# Side-chain swaps in a minibinder against thymidylate kinase

The target was thymidylate kinase from Eubacteriales.

Target sequence: MALIVIEGLDGSGKGTQAKLLYDYALSRGRARQVTFPDYDSPSSSLVKMYLKGDFGKEAGDVNAYAASAFYAVDRFASYRMKWKDDYASGVPIISDRYVTSNIVYQLSKLPKTEWKAFVSWLEDLEYEKFGLPRPDRVIYLDVPPKISQRLLTERYAGDTTKKDIHESDIHYLLHCRDCALYAAEHLNWTVLNCAEGDTLRSIEDIHHEIKEKLEDLL

Starting binder sequence: MKDLFDRVADIFKSPPEERGRRLRELARDNPGKYNYHLLRLAFADLADQAGLAADPDVAAAAAALFSRR

Modelled complex:
Amino acid sequence: MALIVIEGLDGSGKGTQAKLLYDYALSRGRARQVTFPDYDSPSSSLVKMYLKGDFGKEAGDVNAYAASAFYAVDRFASYRMKWKDDYASGVPIISDRYVTSNIVYQLSKLPKTEWKAFVSWLEDLEYEKFGLPRPDRVIYLDVPPKISQRLLTERYAGDTTKKDIHESDIHYLLHCRDCALYAAEHLNWTVLNCAEGDTLRSIEDIHHEIKEKLEDLL
Amino acid sequence: MKDLFDRVADIFKSPPEERGRRLRELARDNPGKYNYHLLRLAFADLADQAGLAADPDVAAAAAALFSRR
Repeated sequence: MALIVIEGLDGSGKGTQAKLLYDYALSRGRARQVTFPDYDSPSSSLVKMYLKGDFGKEAGDVNAYAASAFYAVDRFASYRMKWKDDYASGVPIISDRYVTSNIVYQLSKLPKTEWKAFVSWLEDLEYEKFGLPRPDRVIYLDVPPKISQRLLTERYAGDTTKKDIHESDIHYLLHCRDCALYAAEHLNWTVLNCAEGDTLRSIEDIHHEIKEKLEDLL
Repeated sequence: MKDLFDRVADIFKSPPEERGRRLRELARDNPGKYNYHLLRLAFADLADQAGLAADPDVAAAAAALFSRR
């Protein structure tokens, strides 16, 4: 049984890499791709209410534990209704995000002194109490937010009014990146450096390295 | 009535030639309406999940939908 998670911040190319890995795994046999949040399912209703501001428009208006619960329920429903049998029968599961995203994004709401306790609580909730399977490998795509956000700004041809919006997103994403790197160290995620200096590596180069890191599982 | 998630999900299921037009219409009709942090990031996530993260029409729609106007 193999559960492989592709994790990364917004703008990391995570979906592209998960799709490429799924296509590769499918070319070698059976494979299934899952994505979270499961936006097309009613199980993500509370996630969608949270993201569109129904509980408040600031991220901190919903605490880390409550927000985590919304995502955890979505994952449990997806597992139980859609991919539990495939996983149990040995079909490789390629997951675009997973429990890992709660660590990356909800940990950012807490002071560092609370991070270990939060991670322990979250893993007990989703893995032990909800019975979700633990990943066999987590690949974290590390794209510095300044690189990913600069590329978007360059496509807008220097429109300075859009720069202020990107700067606030950059600060948030930098904090989430710190949370992700903490998690990678303490939970043994495989971190892929997706940048060379100030430039993003090609989709093909990153995909090749992902396959190398997963040779023992696929 | 319908929120941004439902409208965008509908559009992303359209054929590619129709998708660009519908995104431009959505952005034109809703300039800056959805401009706050979590929703901006969620739109990017939806696009990424649909394999459209690099699509120039999606990038233009994001700029229009999330501008500070």

All structures and binding outcomes here were computed predictions, not laboratory measurements.

## Trial 1: D3Q/Y36Q

The predicted effect of D3Q/Y36Q was strongly negative, so the starting design remained the baseline. In the binder's loops, Asp3 had formed a salt bridge with target Lys52, while Tyr36 had hydrogen-bonded to that lysine's backbone and rested against target Gly53 and Lys57. The variant had no reliable pose, perhaps because glutamine supplies neither a charge nor a ring.

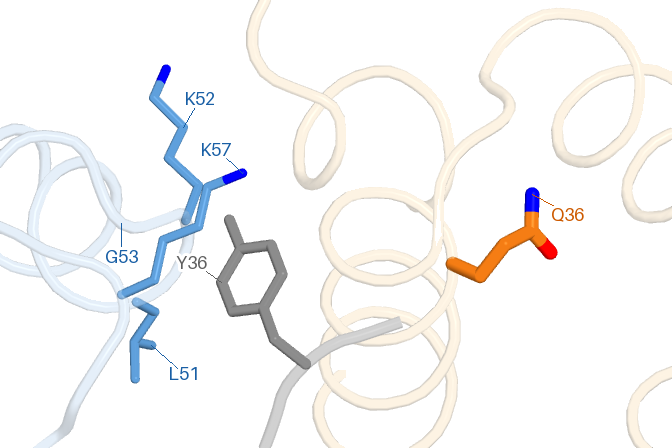
Y36Q overlaid on the earlier pose near target Lys52, Gly53 and Lys57, with the old side chain gray, the new one orange and target residues blue. These views use one predicted model apiece and draw its polar contacts as dashes; the text goes by what most predictions agree on, which may be fewer bonds.

## Trial 2: L38A/L46K/A63V

L38A/L46K/A63V was expected to give a much weaker binder and was dropped. On binder helix 3, Leu38 had packed against target Tyr50, Leu51 and Ala59, and Leu46 against target Tyr39. Ala63, on helix 4, had met target Tyr156. Lost hydrophobic packing was a plausible cause, though the variant could not be placed confidently.

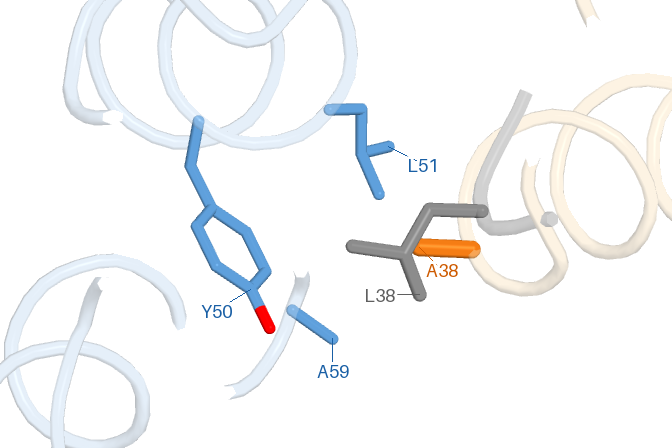
L38A beside target Tyr50, Leu51 and Ala59.

## Trial 3: L41S/D45Y

L41S/D45Y had a large negative predicted effect, leaving the baseline unchanged. On helix 3, Leu41 had contacted target Asp10 and Tyr172, while Asp45 had paired with target Lys14 and Arg97 and hydrogen-bonded to Tyr39. No dependable pose emerged, possibly because both a nonpolar surface and a complementary charge were gone.

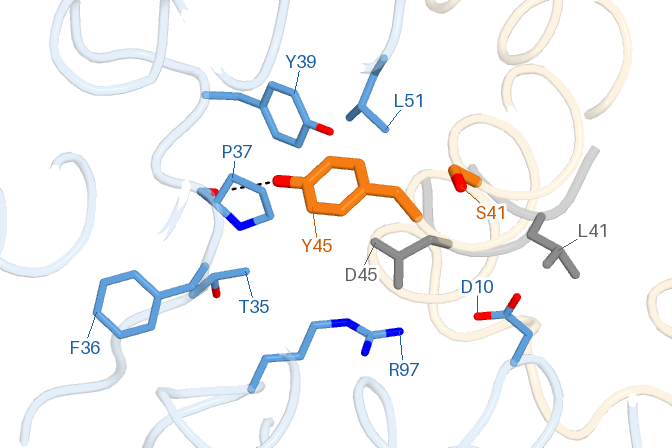
D45Y and L41S among target Asp10, Tyr39, Leu51 and Arg97.

## Trial 4: A9H/H37R

With A9H/H37R, the design was expected to be a much stronger binder and became the baseline. On helix 1, Ala9 had scarcely reached target Asp40, whereas His9 hydrogen-bonded to it and packed against target Tyr39. On helix 3, Arg37 replaced histidine's hydrogen bond to target Asp169 with a salt bridge, added hydrogen bonding to target Ser168 and kept contact with Tyr172. Longer reach and complementary chemistry probably helped, but neither swap was tested alone.

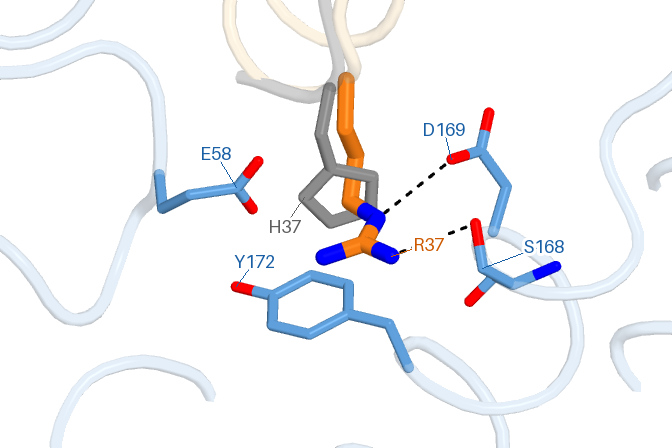
H37R near target Ser168, Asp169 and Tyr172.

## Trial 5: R37Y/A44L/R69L

The prediction for R37Y/A44L/R69L was sharply negative, and the baseline stood. Tyrosine could not reproduce the salt bridge from binder Arg37 to target Asp169. Binder Ala44, on helix 3, and the terminal Arg69 had lacked steady target contacts. That made position 37 the natural suspect, although the variant's placement was too uncertain to confirm it.

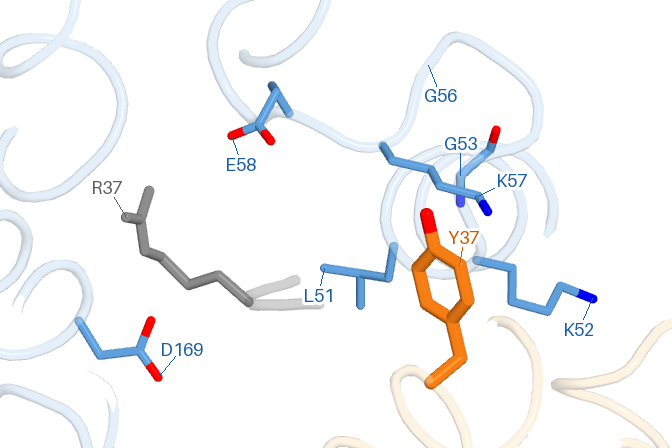
R37Y overlaid on the earlier pose, with target Lys57, Glu58 and Asp169.

## Trial 6: L41Y/A59D

A much weaker binder was predicted for L41Y/A59D, which was discarded. Binder Leu41 had lain against target Asp10 and Tyr172, and Ala59, on helix 4, against target Arg155 and Tyr156. Burying a hydroxyl or a charge at these contacts may have been costly, but no trustworthy pose was available to check.

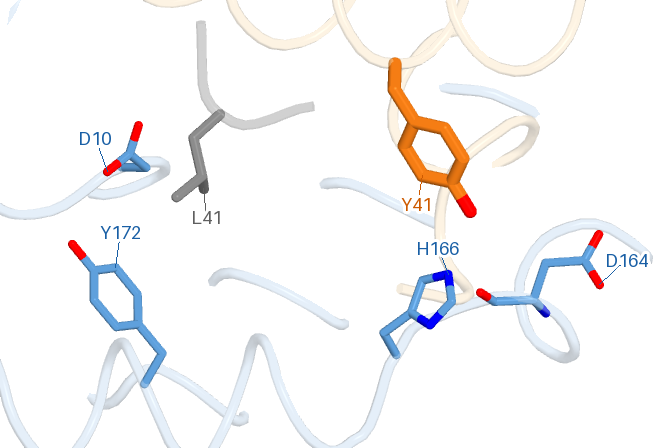
L41Y overlaid on the earlier pose near target Asp10 and Tyr172.

## Trial 7: L39I/A42G

L39I/A42G had a strongly negative predicted effect and was not kept. Binder Leu39 had touched target Lys52, and Ala42 target Leu51, whereas the variant found no convincing placement. Glycine and the β-branched isoleucine both favor helices less than the residues they replaced, so helix 3 itself may have suffered.

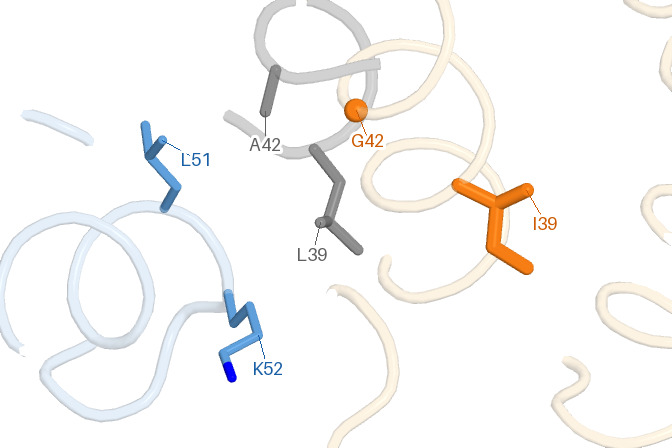
L39I and A42G overlaid on the earlier pose beside target Leu51 and Lys52.

## Trial 8: D6Y/A60G

D6Y/A60G was expected to make a weaker binder, so the baseline stayed. Asp6, on helix 1, had formed salt bridges with target Lys48 and Lys52, while Tyr6 made no lasting contact. Position 60, on helix 4, only grazed the target before and after. Lost charge pairing was therefore the likelier explanation.

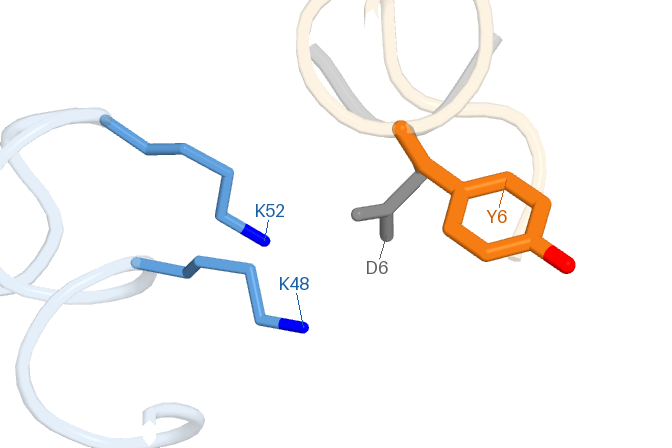
D6Y near target Lys48 and Lys52.

## Trial 9: R40K/D48A

The predicted effect of R40K/D48A was negative, and neither swap was retained. On helix 3, Lys40 preserved the salt bridge to target Asp169. Ala48 escaped the nearby like charge of target Asp96, but gave up a salt bridge to target Lys14 and a hydrogen bond to the Gly15 backbone. Binder Arg37 and Leu41 also lost contacts. Together, these losses apparently outweighed any relief from repulsion.

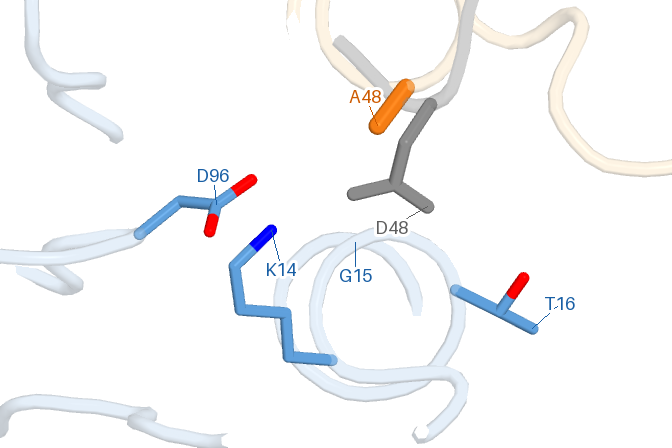
D48A beside target Lys14, Gly15 and Asp96.

## Trial 10: L41K/A42L/L46K

L41K/A42L/L46K was predicted to be a far weaker binder and was set aside. Binder Lys41 formed a salt bridge with target Asp10 and packed against Tyr105, but sat near the positive Arg97. Binder Leu42 reached target Tyr39 as well as Leu51, and Lys46 still touched Tyr39. Elsewhere, binder His9 lost packing and Arg37 lost a hydrogen bond. Repulsion or crowding may have shifted the interface.

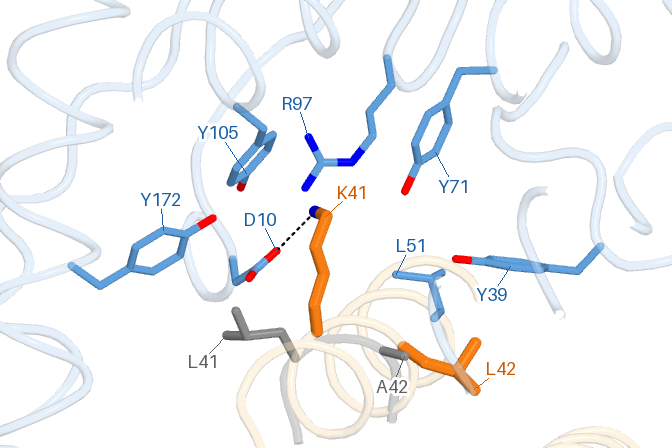
L41K and A42L among target Asp10, Tyr39, Leu51, Arg97 and Tyr105.

## Trial 11: L39G/L41F/A59Q

L39G/L41F/A59Q had a positive predicted effect, and all three swaps entered the baseline. Binder Phe41 kept leucine's contact with target Asp10 and exchanged Tyr172 for Leu51 and Tyr105. Binder Gly39 gave up packing against target Lys52, and Gln59 merely brushed the target around Arg155.

The phenyl ring's fit against nonpolar neighbors seemed the likeliest benefit. Its contrast with tyrosine in trial 6 suggested that a hydroxyl was unwelcome here, although the accompanying swaps differed.

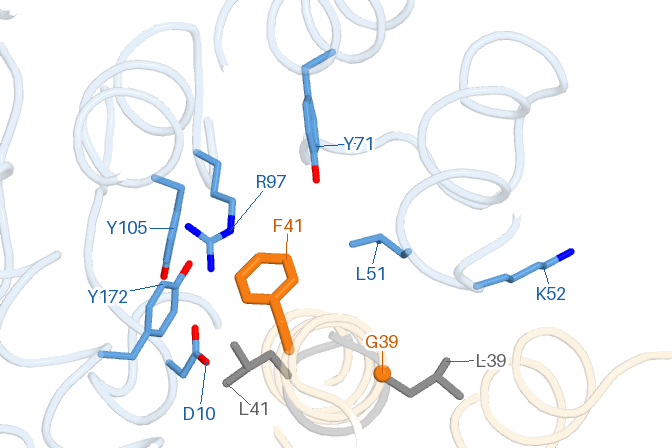
L41F and L39G with target Asp10, Leu51, Lys52 and Tyr105.

## Trial 12: D3N/A60L/F66I

For D3N/A60L/F66I, the predicted effect was large and negative, and the baseline held. Binder Asn3 still touched target Lys52 but lost the salt bridge. On helix 4, Leu60 made no steady contact, and Ile66 lost the packing that Phe66 had made against target Leu152. Isoleucine may have been too short, though its contribution was not isolated.

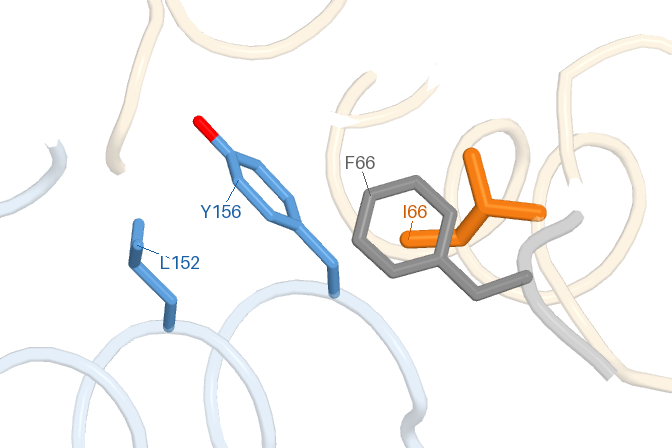
F66I near target Leu152 and Tyr156.

## Trial 13: D45W/R68W

D45W/R68W was expected to yield a much weaker binder and was rejected. Binder Asp45 had hydrogen-bonded to target Tyr39 and paired with Arg97, while Arg68, in the binder's tail, had leaned on target Ile165. The variant's pose was unresolved. As in trial 3, a bulky ring had replaced the carboxylate at position 45, suggesting that this site preferred a small acid.

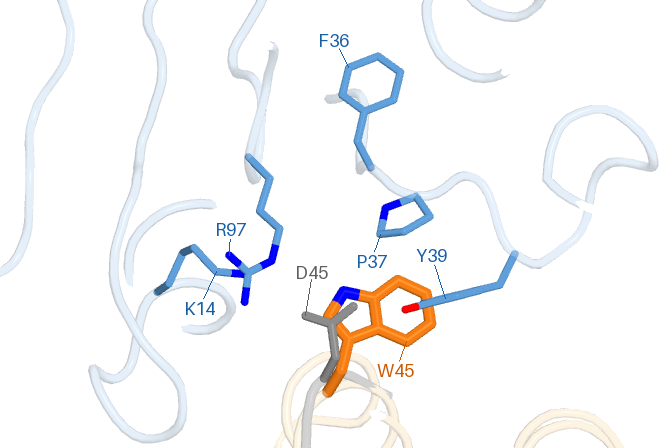
D45W overlaid on the earlier pose among target Lys14, Tyr39 and Arg97.

## Trial 14: D3S/A63G

A stronger binder was expected from D3S/A63G, which became the baseline. Binder Ser3 stayed against target Lys52 without a salt bridge, so that bridge appeared dispensable. Binder Ala63 had only skimmed target Tyr156 and Lys162, whereas the Gly63 backbone hydrogen-bonded to Tyr156. Removing the methyl group may have allowed a closer approach, consistent with the poor showing of the Val63 combination in trial 2.

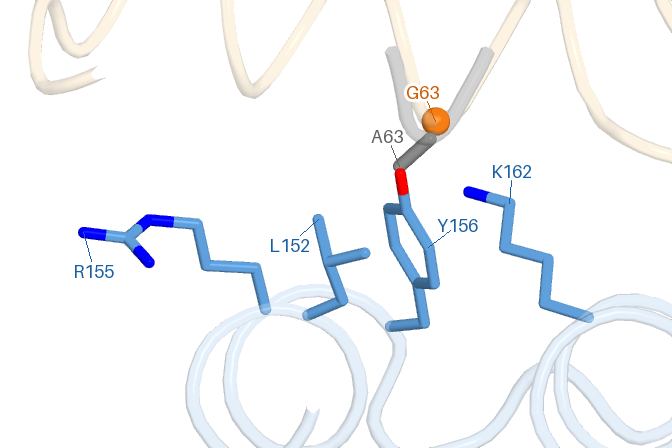
A63G beside target Arg155, Tyr156 and Lys162.

## Trial 15: H9N/L38F

The predicted effect of H9N/L38F was strongly negative, and the baseline was kept. Binder Asn9 retained the hydrogen bond to target Asp40 but lost histidine's packing against Tyr39 and Asp40. Binder Phe38 touched the same residues as leucine had. Although binder Asp6 and Asp45 gained salt bridges, the Ser3 contact and Gly63 hydrogen bond disappeared. The contacts did not clearly explain so large a decline.

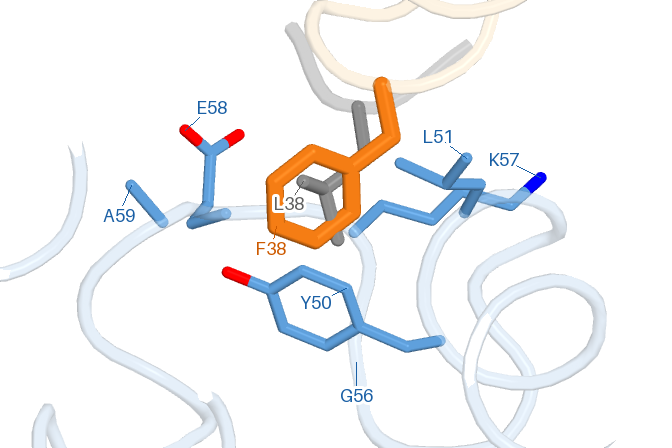
L38F among target Tyr50, Leu51, Lys57, Glu58 and Ala59.

## The design with D3S/A9H/H37R/L39G/L41F/A59Q/A63G

The best design combined the swaps from trials 4, 11 and 14. Its interface was confidently modelled, and it was expected to be a much stronger binder than the starting design.

Final binder sequence: MKSLFDRVHDIFKSPPEERGRRLRELARDNPGKYNYRLGRFAFADLADQAGLAADPDVQAAAGALFSRR

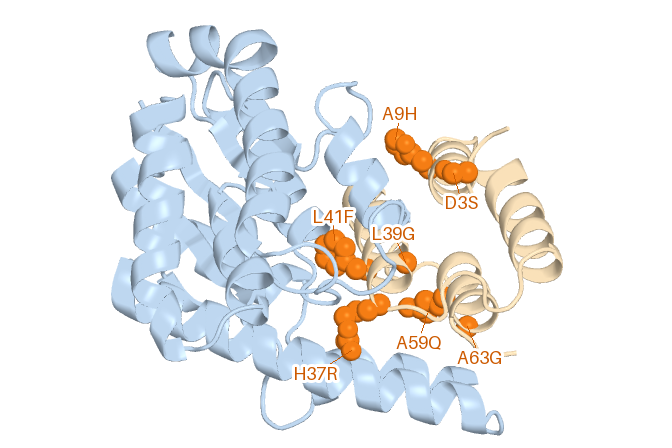
The final complex, with the target pale blue, the binder pale orange and side chains that differ from the start shown as orange spheres.

## What the predictions favored

Because swaps were always combined, preferences at individual positions remained inferences. Binder helix 3 carried most of the interface. The predictions favored acids at positions 45 and 48, facing target Arg97 and Lys14, and arginines at 37 and 40, facing target Asp169. Nonpolar residues completed that surface: binder Leu38, Phe41 and Ala42 around target Leu51, and binder Leu46 against target Tyr39.

On helix 1, the predictions favored an acid at position 6 for target Lys52, and histidine at 9, able both to pack and to hydrogen-bond at target Asp40. On helix 4, glycine at 63 suited a backbone hydrogen bond to target Tyr156.

The combinations to avoid were those that removed the charges at binder positions 6, 37, 45 or 48, put a polar or charged group at 41, resized 38 or 42, or took away the rings at 9, 36 or 66.